Designing an antibody Fv against a DUF3489 domain-containing protein

The target, a DUF3489 domain-containing protein from Alphaproteobacteria: MSRLHLSEPETKSKMVTKQQTLIDMLKRQQGATLDEIVEATGWQKHTARGAMSGALKKRLGHLISSEKEERGRVYRIEEA

The starting Fv, numbered sequentially along each chain: VH: EVQLQESGAELMKPGASVKISCKATGYTFTGNYIEWIKQRPGHSLEWIGEIKPSSGRTYYNEKVKGKVTFTADASSNTAYMQLSSLTSEDSAVYYCARKNSAIDYWGQGTTLTVSS VL: DIELTQSPATLSVTPGDSVSLSCRASQSVSVLLHWYQQKSHESPRLLIKYANKLESGIPSRFSGSGSGTDFTLSINSVETEDFGVYFCQQSGSSLPTFGGGTKLDIK

Modelled complex:
């Protein structure tokens, strides 16, 4: 545990991780294709796939579905 | 070259219905969502919704459910938006646009005027 | 709904000036924020996607920065063709929303 309870003003910007960008994209009802994820995050395709299978699916427990559409395979986080 | 050509300006009475067309050329029509956006003078741009032409899948802004219907005809590369029960609040320019990650190509806009 | 607040509403400058336009989101949109230019009597034109990625064909004097809730569009050495209205738009939720716009006027 690296921090105790803190009370700070809401004046500071929070840094946004590429993982949070991926989560935000996949939580949309439209989902995202791999190409869209790569473009938004700056990752290579294999890194984006690993983030979905490793960090999101295995470590954070998100339920990720995919469906093939004409624009490519679309990934979504399913709500429990 | 990607182009989205909308139908011409419309002058309508309250209570009527109107159907705006959007013909796409220069890319594979079924490969991208078609966005519909409303622009009223003095107001921000408002997303109305989108349609995936290949499947007919639609997403609508909750504020316009019951007012708006999207369709698409893949054989003619044309998307349609129908507005029903028109009021003066529907007077605006309506854009169709292609989404490719962001909204990268916009039609020229269709001006709809609803007056009594 | 995620509200986008653009400031200033109008910015008057002389060609050659450098400017920054602000877009603030009511909640984080990560980097899922895009910028458009709309000149008088024209359709919007995509300038920047994903906060800082310049669209093909857009002059390099345009740049974007920011993440989360605070975003900036910068124009280095404004040219006469740059006058018009600039909109931000978020795609960080299922409902895309636009800012109210910043009008860039000649001083």
């Amino acid at each position: 545990m690296s921090r105790l309870h803190l009370s700070e003003p809401e004046t500071k910007s929070k840094m946004v991780t590429k993982q949070q960008t991926l989560i935000d994209m996949l939580k949309r009802q439209q989902g995202a294709t791999l190409d869209e994820i790569v473009e938004a995050t700056g990752w290579q395709k294999h890194t984006a796939r690993g983030a979905m299978s490793g960090a999101l699916k295995k470590r954070l427990g998100h339920l990720i579905s995919s469906e093939k559409e004409e624009r490519g395979r679309v990934y979504r986080i399913e709500e429990a | 070259e990607v182009q989205l050509q909308e139908s011409g300006a419309e002058l309508m009475k309250p209570g009527a219905s109107v159907k705006i067309s959007c013909k796409a050329t220069g890319y594979t029509f079924t490969g991208n969502y078609i966005e519909w956006i409303k622009q009223r003078p003095g107001h921000s741009l408002e997303w109305i919704g989108e349609i995936k032409p290949s499947s007919g899948r639609t997403y609508y802004n909750e504020k316009v459910k019951g007012k708006v219907t999207f369709t698409a005809d893949a054989s003619s590369n044309t998307a349609y938006m129908q507005l029903s029960s028109l009021t003066s609040e529907d007077s605006a320019v309506y854009y169709c646009a292609r989404k490719n990650s962001a909204i990268d190509y916009w039609g020229q806009g269709t001006t709809l005027t609803v007056s009594s | 709904d995620i509200e986008l607040t653009q400031s200033p509403a109008t910015l008057s400058v002389t060609p050659g000036d450098s400017v920054s336009l602000s877009c603030r989101a009511s909640q984080s949109v990560s980097v899922l924020l895009h910028w458009y230019q709309q000149k008088s009597h024209e359709s919007p034109r995509l300038l920047i996607k994903y906060a800082n990625k310049l669209e093909s064909g857009i002059p390099s004097r345009f740049s974007g920065s920011g993440s989360g809730t605070d975003f900036t569009l910068s124009i280095n050495s404004v040219e006469t063709e740059d006058f018009g209205v600039y909109f931000c738009q978020q795609s960080g939720s299922s409902l895309p929303t636009f800012g109210g716009g910043t009008k860039l006027d000649i001083k």

Nothing here comes from measurement; every structure and every effect on binding is a computed prediction.

Problem: Light-chain Ser30 in CDR-L1 rests against target Thr21 and hydrogen-bonds to target Asp24. What does glycine in its place do?

Solution: This candidate is predicted to diminish binding, so the starting design remains the template, the best design so far. Gly30 only grazes Thr21, and losing the hydroxyl that bonded to Asp24 is the likely cost.

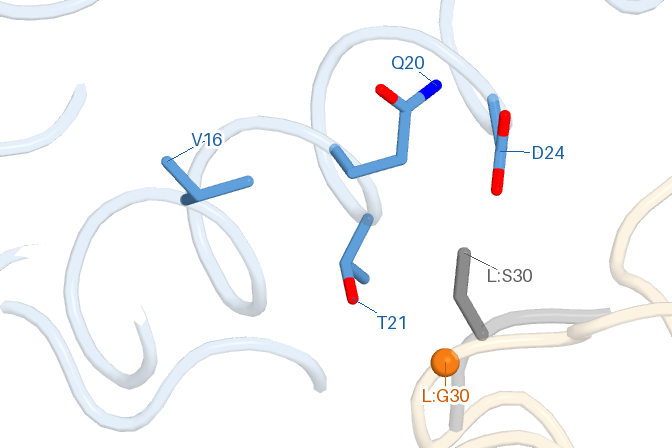
Glycine in place of light-chain Ser30 near target Thr21 and Asp24, with the old side chain gray, the new residue orange and the target's residues blue. Each close-up shows one of several predicted models, with close polar atoms joined by dashes; the text follows the consensus of the predictions, so the two can differ.

Problem: Consider four light-chain replacements: leucine in place of Val29, isoleucine in place of Leu32, serine in place of Lys53 and alanine in place of Gly92. Leu32 lies against target Thr21, Asp24 and Met25, while the others brush target Asp24, Arg28 or Glu39. How does this candidate fare?

Solution: The set is predicted to diminish binding and is dropped. Ser53 gains a hydrogen bond to Glu39, but heavy-chain Ser101 loses its own, and Ile32 no longer reaches Thr21. Those losses may matter, though no single replacement can be blamed.

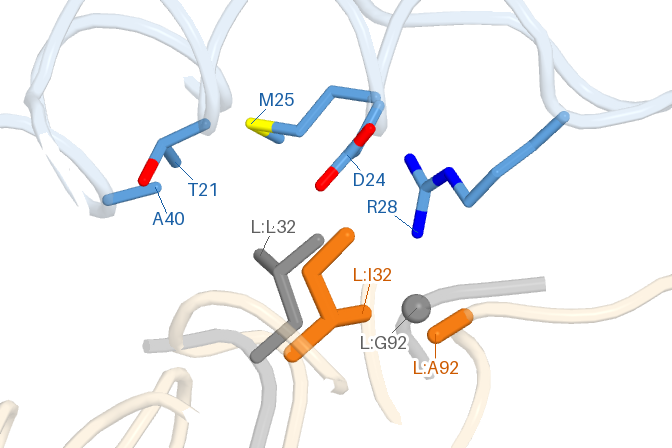
Isoleucine in place of light-chain Leu32 and alanine in place of Gly92, with target Thr21, Asp24, Met25 and Arg28.

Problem: Light-chain Ser94 in CDR-L3 sits against target Gln29, hydrogen-bonds to its backbone, and bonds through its own backbone to target Gln30. What about lysine in its place?

Solution: Lysine is predicted to diminish binding sharply, and the template stays. The complex cannot be modelled reliably. A long, charged side chain probably fits poorly where serine makes close polar contacts.

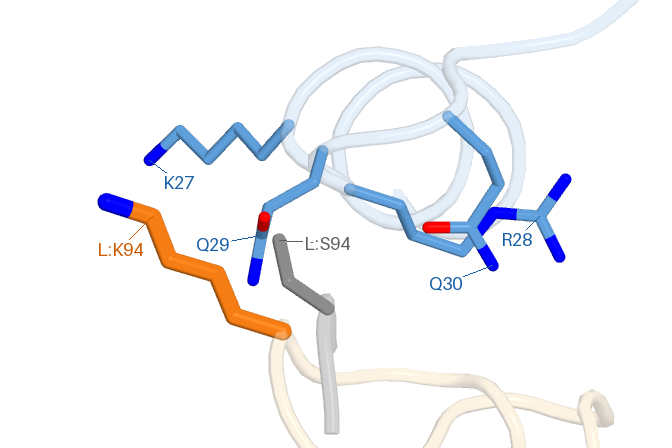
Lysine in place of light-chain Ser94, beside target Lys27 through Gln30.

Problem: Heavy-chain Ser54 in CDR-H2 leans on target Glu70. What follows from aspartate in its place?

Solution: This replacement is predicted to boost binding, and the candidate becomes the template. Asp54 puts a negative charge near Glu70, which would ordinarily be unfavorable. Heavy-chain Lys52 now presses against target Glu69, but the contacts do not clearly explain the gain.

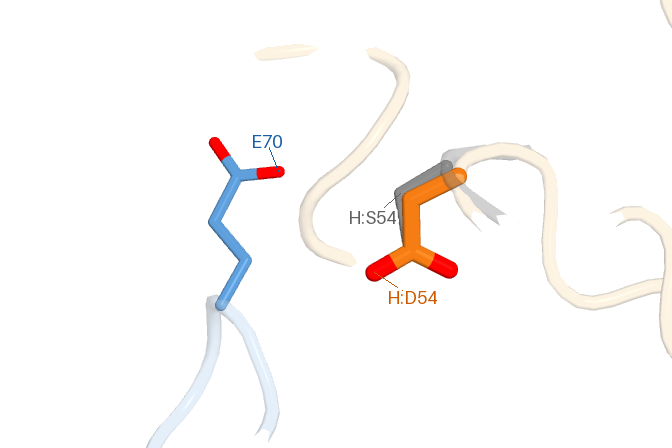
Aspartate in place of heavy-chain Ser54, beside target Glu70.

Problem: Take proline in place of heavy-chain Gly31, leucine in place of heavy-chain Asp54, phenylalanine in place of light-chain Ser30 and arginine in place of light-chain Asn52. Gly31 and Asp54 lie near target Glu70, Ser30 bonds to target Asp24, and Asn52 has no lasting contact. What happens?

Solution: Together they are predicted to diminish binding greatly, and none is kept. No dependable binding arrangement emerges. Phenylalanine cannot supply serine's hydrogen bond and proline restricts a loop's backbone, but the cause remains unresolved.

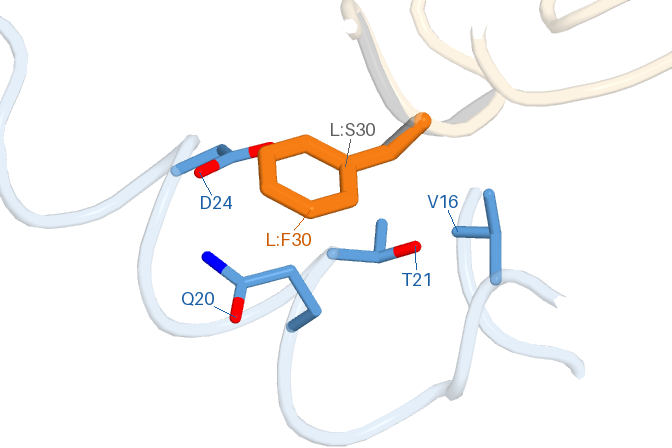
Phenylalanine in place of light-chain Ser30, overlaid on the template's pose near target Thr21 and Asp24.

Problem: Light-chain Asn52 in CDR-L2 makes no regular contact with the target. What does serine in its place do?

Solution: Predicted binding is essentially unchanged, so the template keeps Asn52. Ser52 also stays clear of the target, which probably explains the indifference.

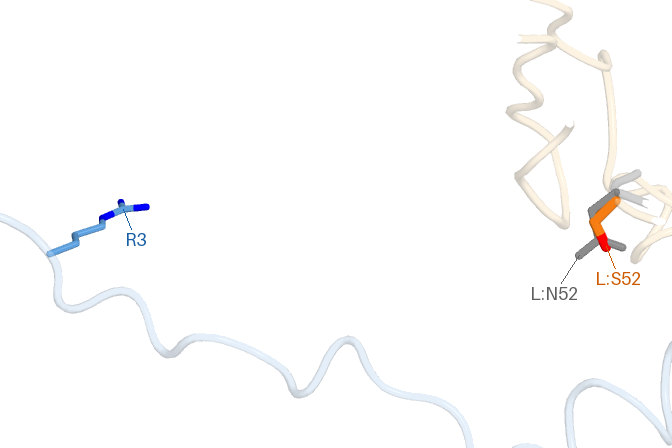
Serine in place of light-chain Asn52, shown with target Arg3.

Problem: Light-chain Lys49, a framework residue, lies against target Glu39 and forms a salt bridge with it. How does asparagine in its place fare?

Solution: Asparagine is predicted to diminish binding, and Lys49 stays. A neutral hydrogen bond replaces the salt bridge, and light-chain Glu55 now brings a like charge near Glu39. This acidic spot seems to prefer a positive partner at position 49.

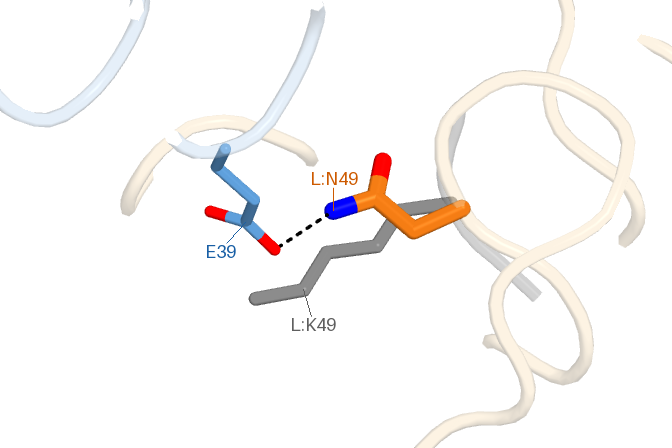
Asparagine in place of light-chain Lys49, beside target Glu39.

Problem: This light-chain candidate has asparagine in place of Ser30, leucine in place of Tyr50, isoleucine in place of Lys53 and alanine in place of Gly92. Ser30 meets target Thr21 and Asp24, Tyr50 covers target Glu39 and Ala40, and the other two make glancing contacts. What is the effect?

Solution: The combination is predicted to diminish binding substantially and is discarded. Yet Asn30 keeps the bond to Asp24, and Leu50 still touches Glu39 and Ala40. Light-chain Leu32 loses its contact with Asp24, but the contacts hardly account for so large a drop.

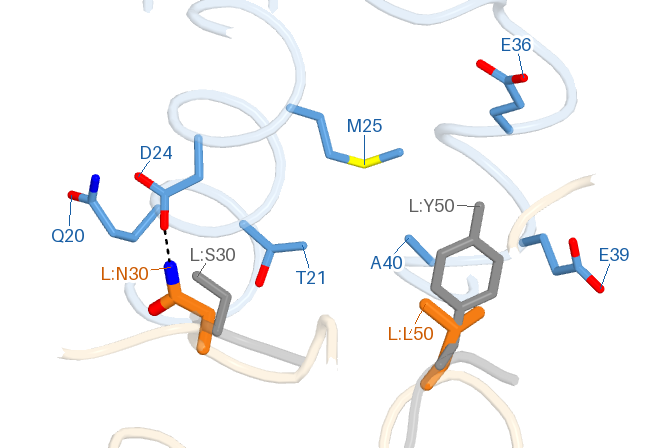
Asparagine in place of light-chain Ser30 and leucine in place of Tyr50, with target Thr21, Asp24, Glu39 and Ala40.

Problem: Light-chain Tyr50 in CDR-L2 lies over target Glu39 and Ala40. What about arginine in its place?

Solution: Arginine is predicted to diminish binding severely, leaving the placement of the Fv uncertain, so Tyr50 remains. Although a positive charge could pair with Glu39, this position may depend more on the shape of tyrosine's side chain.

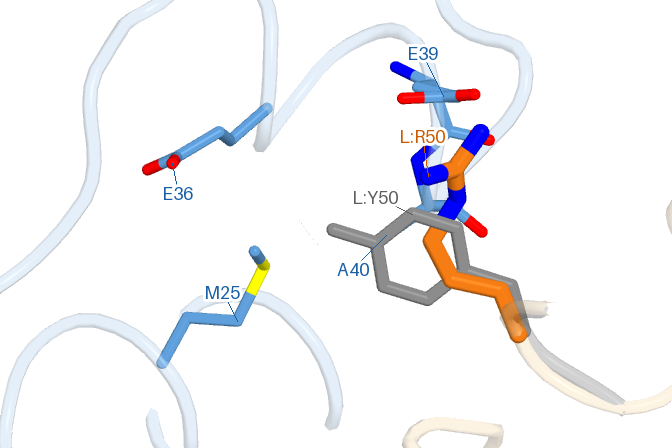
Arginine in place of light-chain Tyr50, overlaid on the template's pose near target Glu39 and Ala40.

Problem: Light-chain Ser93 in CDR-L3 just skims target Arg28. What does tryptophan in its place do?

Solution: The template stays, because tryptophan is predicted to diminish binding by a wide margin. The modelled complex is unreliable. The large ring may disturb a loop whose neighboring Ser91 and Ser94 both hydrogen-bond to the target.

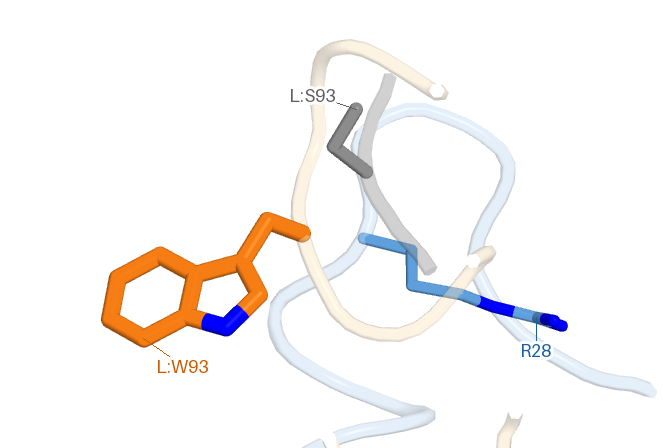
Tryptophan in place of light-chain Ser93, beside target Arg28.

Problem: Asparagine goes in place of heavy-chain Tyr33, which rests on target Arg71. The light chain takes phenylalanine in place of Tyr50, serine in place of Gly92 and arginine in place of Ser94, which respectively meet target Glu39 and Ala40, brush Asp24 and Arg28, and bond to Gln29 and Gln30. What results?

Solution: This candidate is predicted to diminish binding greatly and is set aside. It yields no trustworthy structure. Arg94 is a suspect, given the result with lysine there, but the four effects cannot be separated.

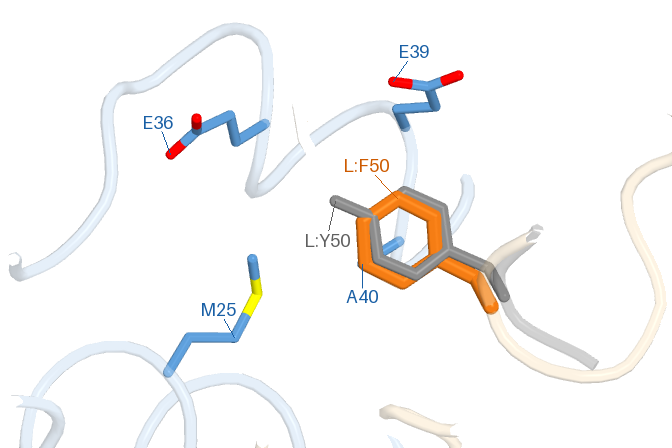
Phenylalanine in place of light-chain Tyr50, with target Met25, Glu36, Glu39 and Ala40.

Problem: Heavy-chain Ser101 in CDR-H3 hydrogen-bonds to target Glu39. How does phenylalanine in its place fare?

Solution: Phenylalanine is predicted to boost binding and joins Asp54 in the template. The hydrogen bond is gone, but the ring spreads across Asp35, Glu36 and Glu39 on a target helix. Acidic side chains have nonpolar stems, and covering them probably outweighs the lost bond.

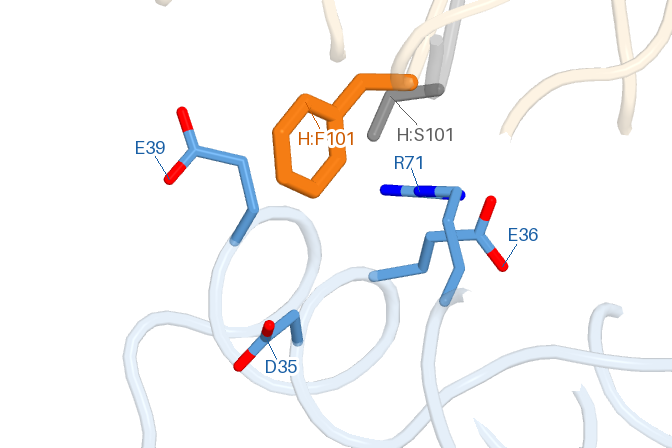
Phenylalanine in place of heavy-chain Ser101, with target Asp35, Glu36 and Glu39.

Problem: The heavy chain takes serine in place of Gly31 and aspartate in place of Lys52, both now only grazing the target's Glu69 to Arg71 stretch. The light chain takes isoleucine in place of Val29, which brushes target Asp24, and glutamine in place of Glu55, which has no persistent contact. What is the effect?

Solution: The group is predicted to boost binding, and all four enter the template. Heavy-chain Tyr33 gains a hydrogen bond to target Glu69, heavy-chain Tyr59 gains one to target Arg76, and Asp54 settles against Glu70. Meanwhile Asp52 sits near the like-charged Glu69, and bonds from heavy-chain Thr30 to Glu70 and from Tyr59 to the target Gln29 backbone disappear. The rearrangement may be favorable overall, but no one replacement earns the credit.

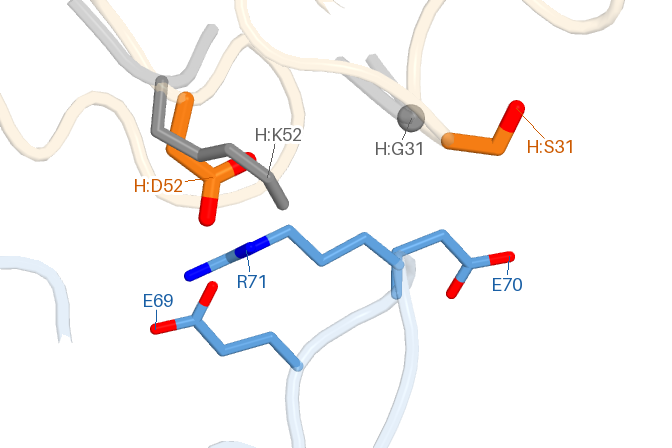
Aspartate in place of heavy-chain Lys52 and serine in place of Gly31, with target Glu69, Glu70 and Arg71.

Problem: Heavy-chain Ser31 in CDR-H1 lightly touches target Glu70 and Arg71. What about lysine in its place?

Solution: Predicted binding stays about level, and Ser31 is retained. Lysine makes the same faint contacts and no salt bridge, so its charge probably contributes little.

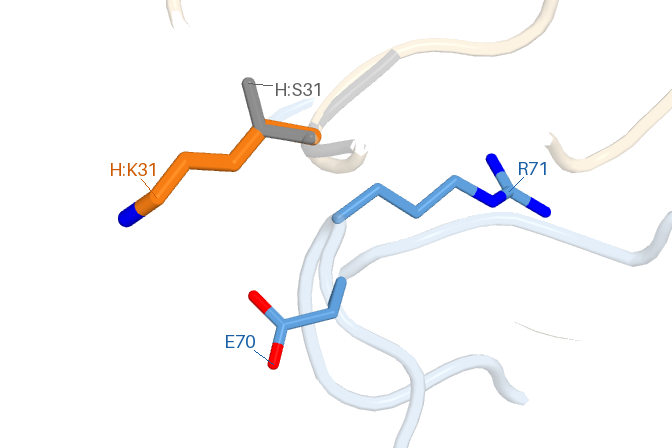
Lysine in place of heavy-chain Ser31, near target Glu70 and Arg71.

Problem: Light-chain Ser94 still hydrogen-bonds with target Gln29 and Gln30. What does glycine in its place do?

Solution: Glycine is predicted to diminish binding, so serine stays. Gly94 has no lasting contact, and light-chain Leu32 slips off target Thr21, although light-chain Ser93 now reaches target Lys27. Since lysine also fared poorly, the position seems to need a side chain that is both compact and able to hydrogen-bond.

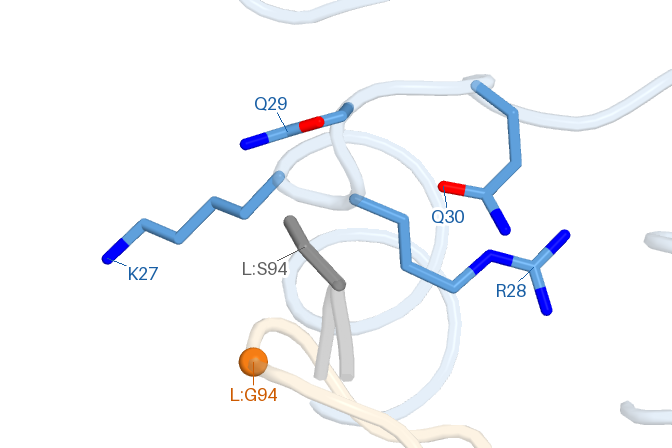
Glycine in place of light-chain Ser94, beside target Lys27 through Gln30.

Problem: Heavy-chain Thr30 in CDR-H1 now only brushes target Glu70. What follows from phenylalanine in its place?

Solution: The candidate is predicted to leave binding much as it is, and the template keeps Thr30. The ring does rest against Glu70, but this contact apparently adds little.

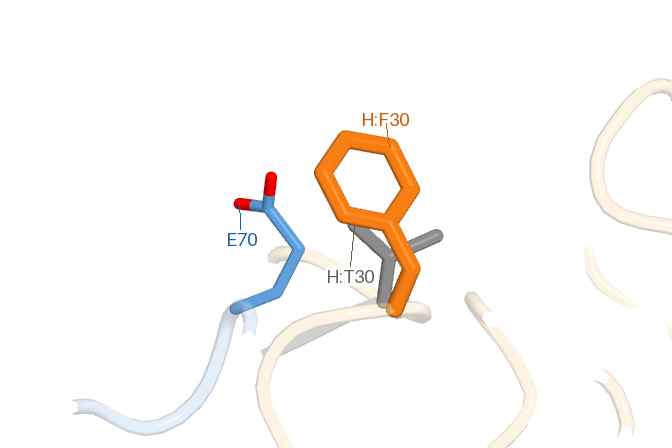
Phenylalanine in place of heavy-chain Thr30, beside target Glu70.

The best design carries heavy-chain Ser31, Asp52, Asp54 and Phe101 with light-chain Ile29 and Gln55. Its interface is modelled with confidence, and it is predicted to bind far better than the starting design.

Its sequence: VH: EVQLQESGAELMKPGASVKISCKATGYTFTSNYIEWIKQRPGHSLEWIGEIDPDSGRTYYNEKVKGKVTFTADASSNTAYMQLSSLTSEDSAVYYCARKNFAIDYWGQGTTLTVSS VL: DIELTQSPATLSVTPGDSVSLSCRASQSISVLLHWYQQKSHESPRLLIKYANKLQSGIPSRFSGSGSGTDFTLSINSVETEDFGVYFCQQSGSSLPTFGGGTKLDIK

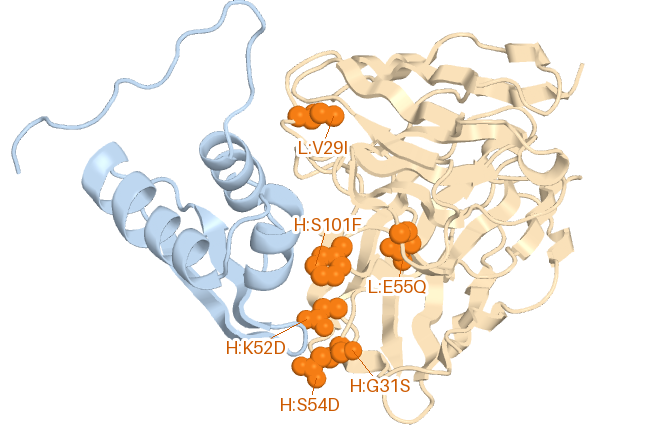
The whole final complex, with the target pale blue, the binder pale orange and the side chains that differ from the start as orange spheres.

Against the target's acidic helix, the predictions favor an aromatic ring at heavy-chain 101, a positive lysine at light-chain 49 and tyrosine at light-chain 50. At target Thr21, Asp24 and Met25, they favor a hydrogen-bonding serine at light-chain 30, with the nonpolar Leu32 alongside. The target loop from Arg28 to Gln30 is held by hydrogen bonds from light-chain Ser91 and Ser94 and heavy-chain Glu50, and serine is preferred at light-chain 93 and 94.

Around target Glu67 to Arg76, the final model uses hydrogen bonds from heavy-chain Tyr33 and Tyr59 and salt bridges from heavy-chain Arg57, though none was tested alone. Aspartate is favored at heavy-chain 54 despite the nearby Glu70, so charge matching alone is a poor guide.

The predictions argue against long or bulky side chains at light-chain 93 and 94, glycine at light-chain 30 or 94, arginine at light-chain 50 and giving up the Lys49 salt bridge. The single replacements at heavy-chain 30 and 31 and light-chain 52 make little predicted difference.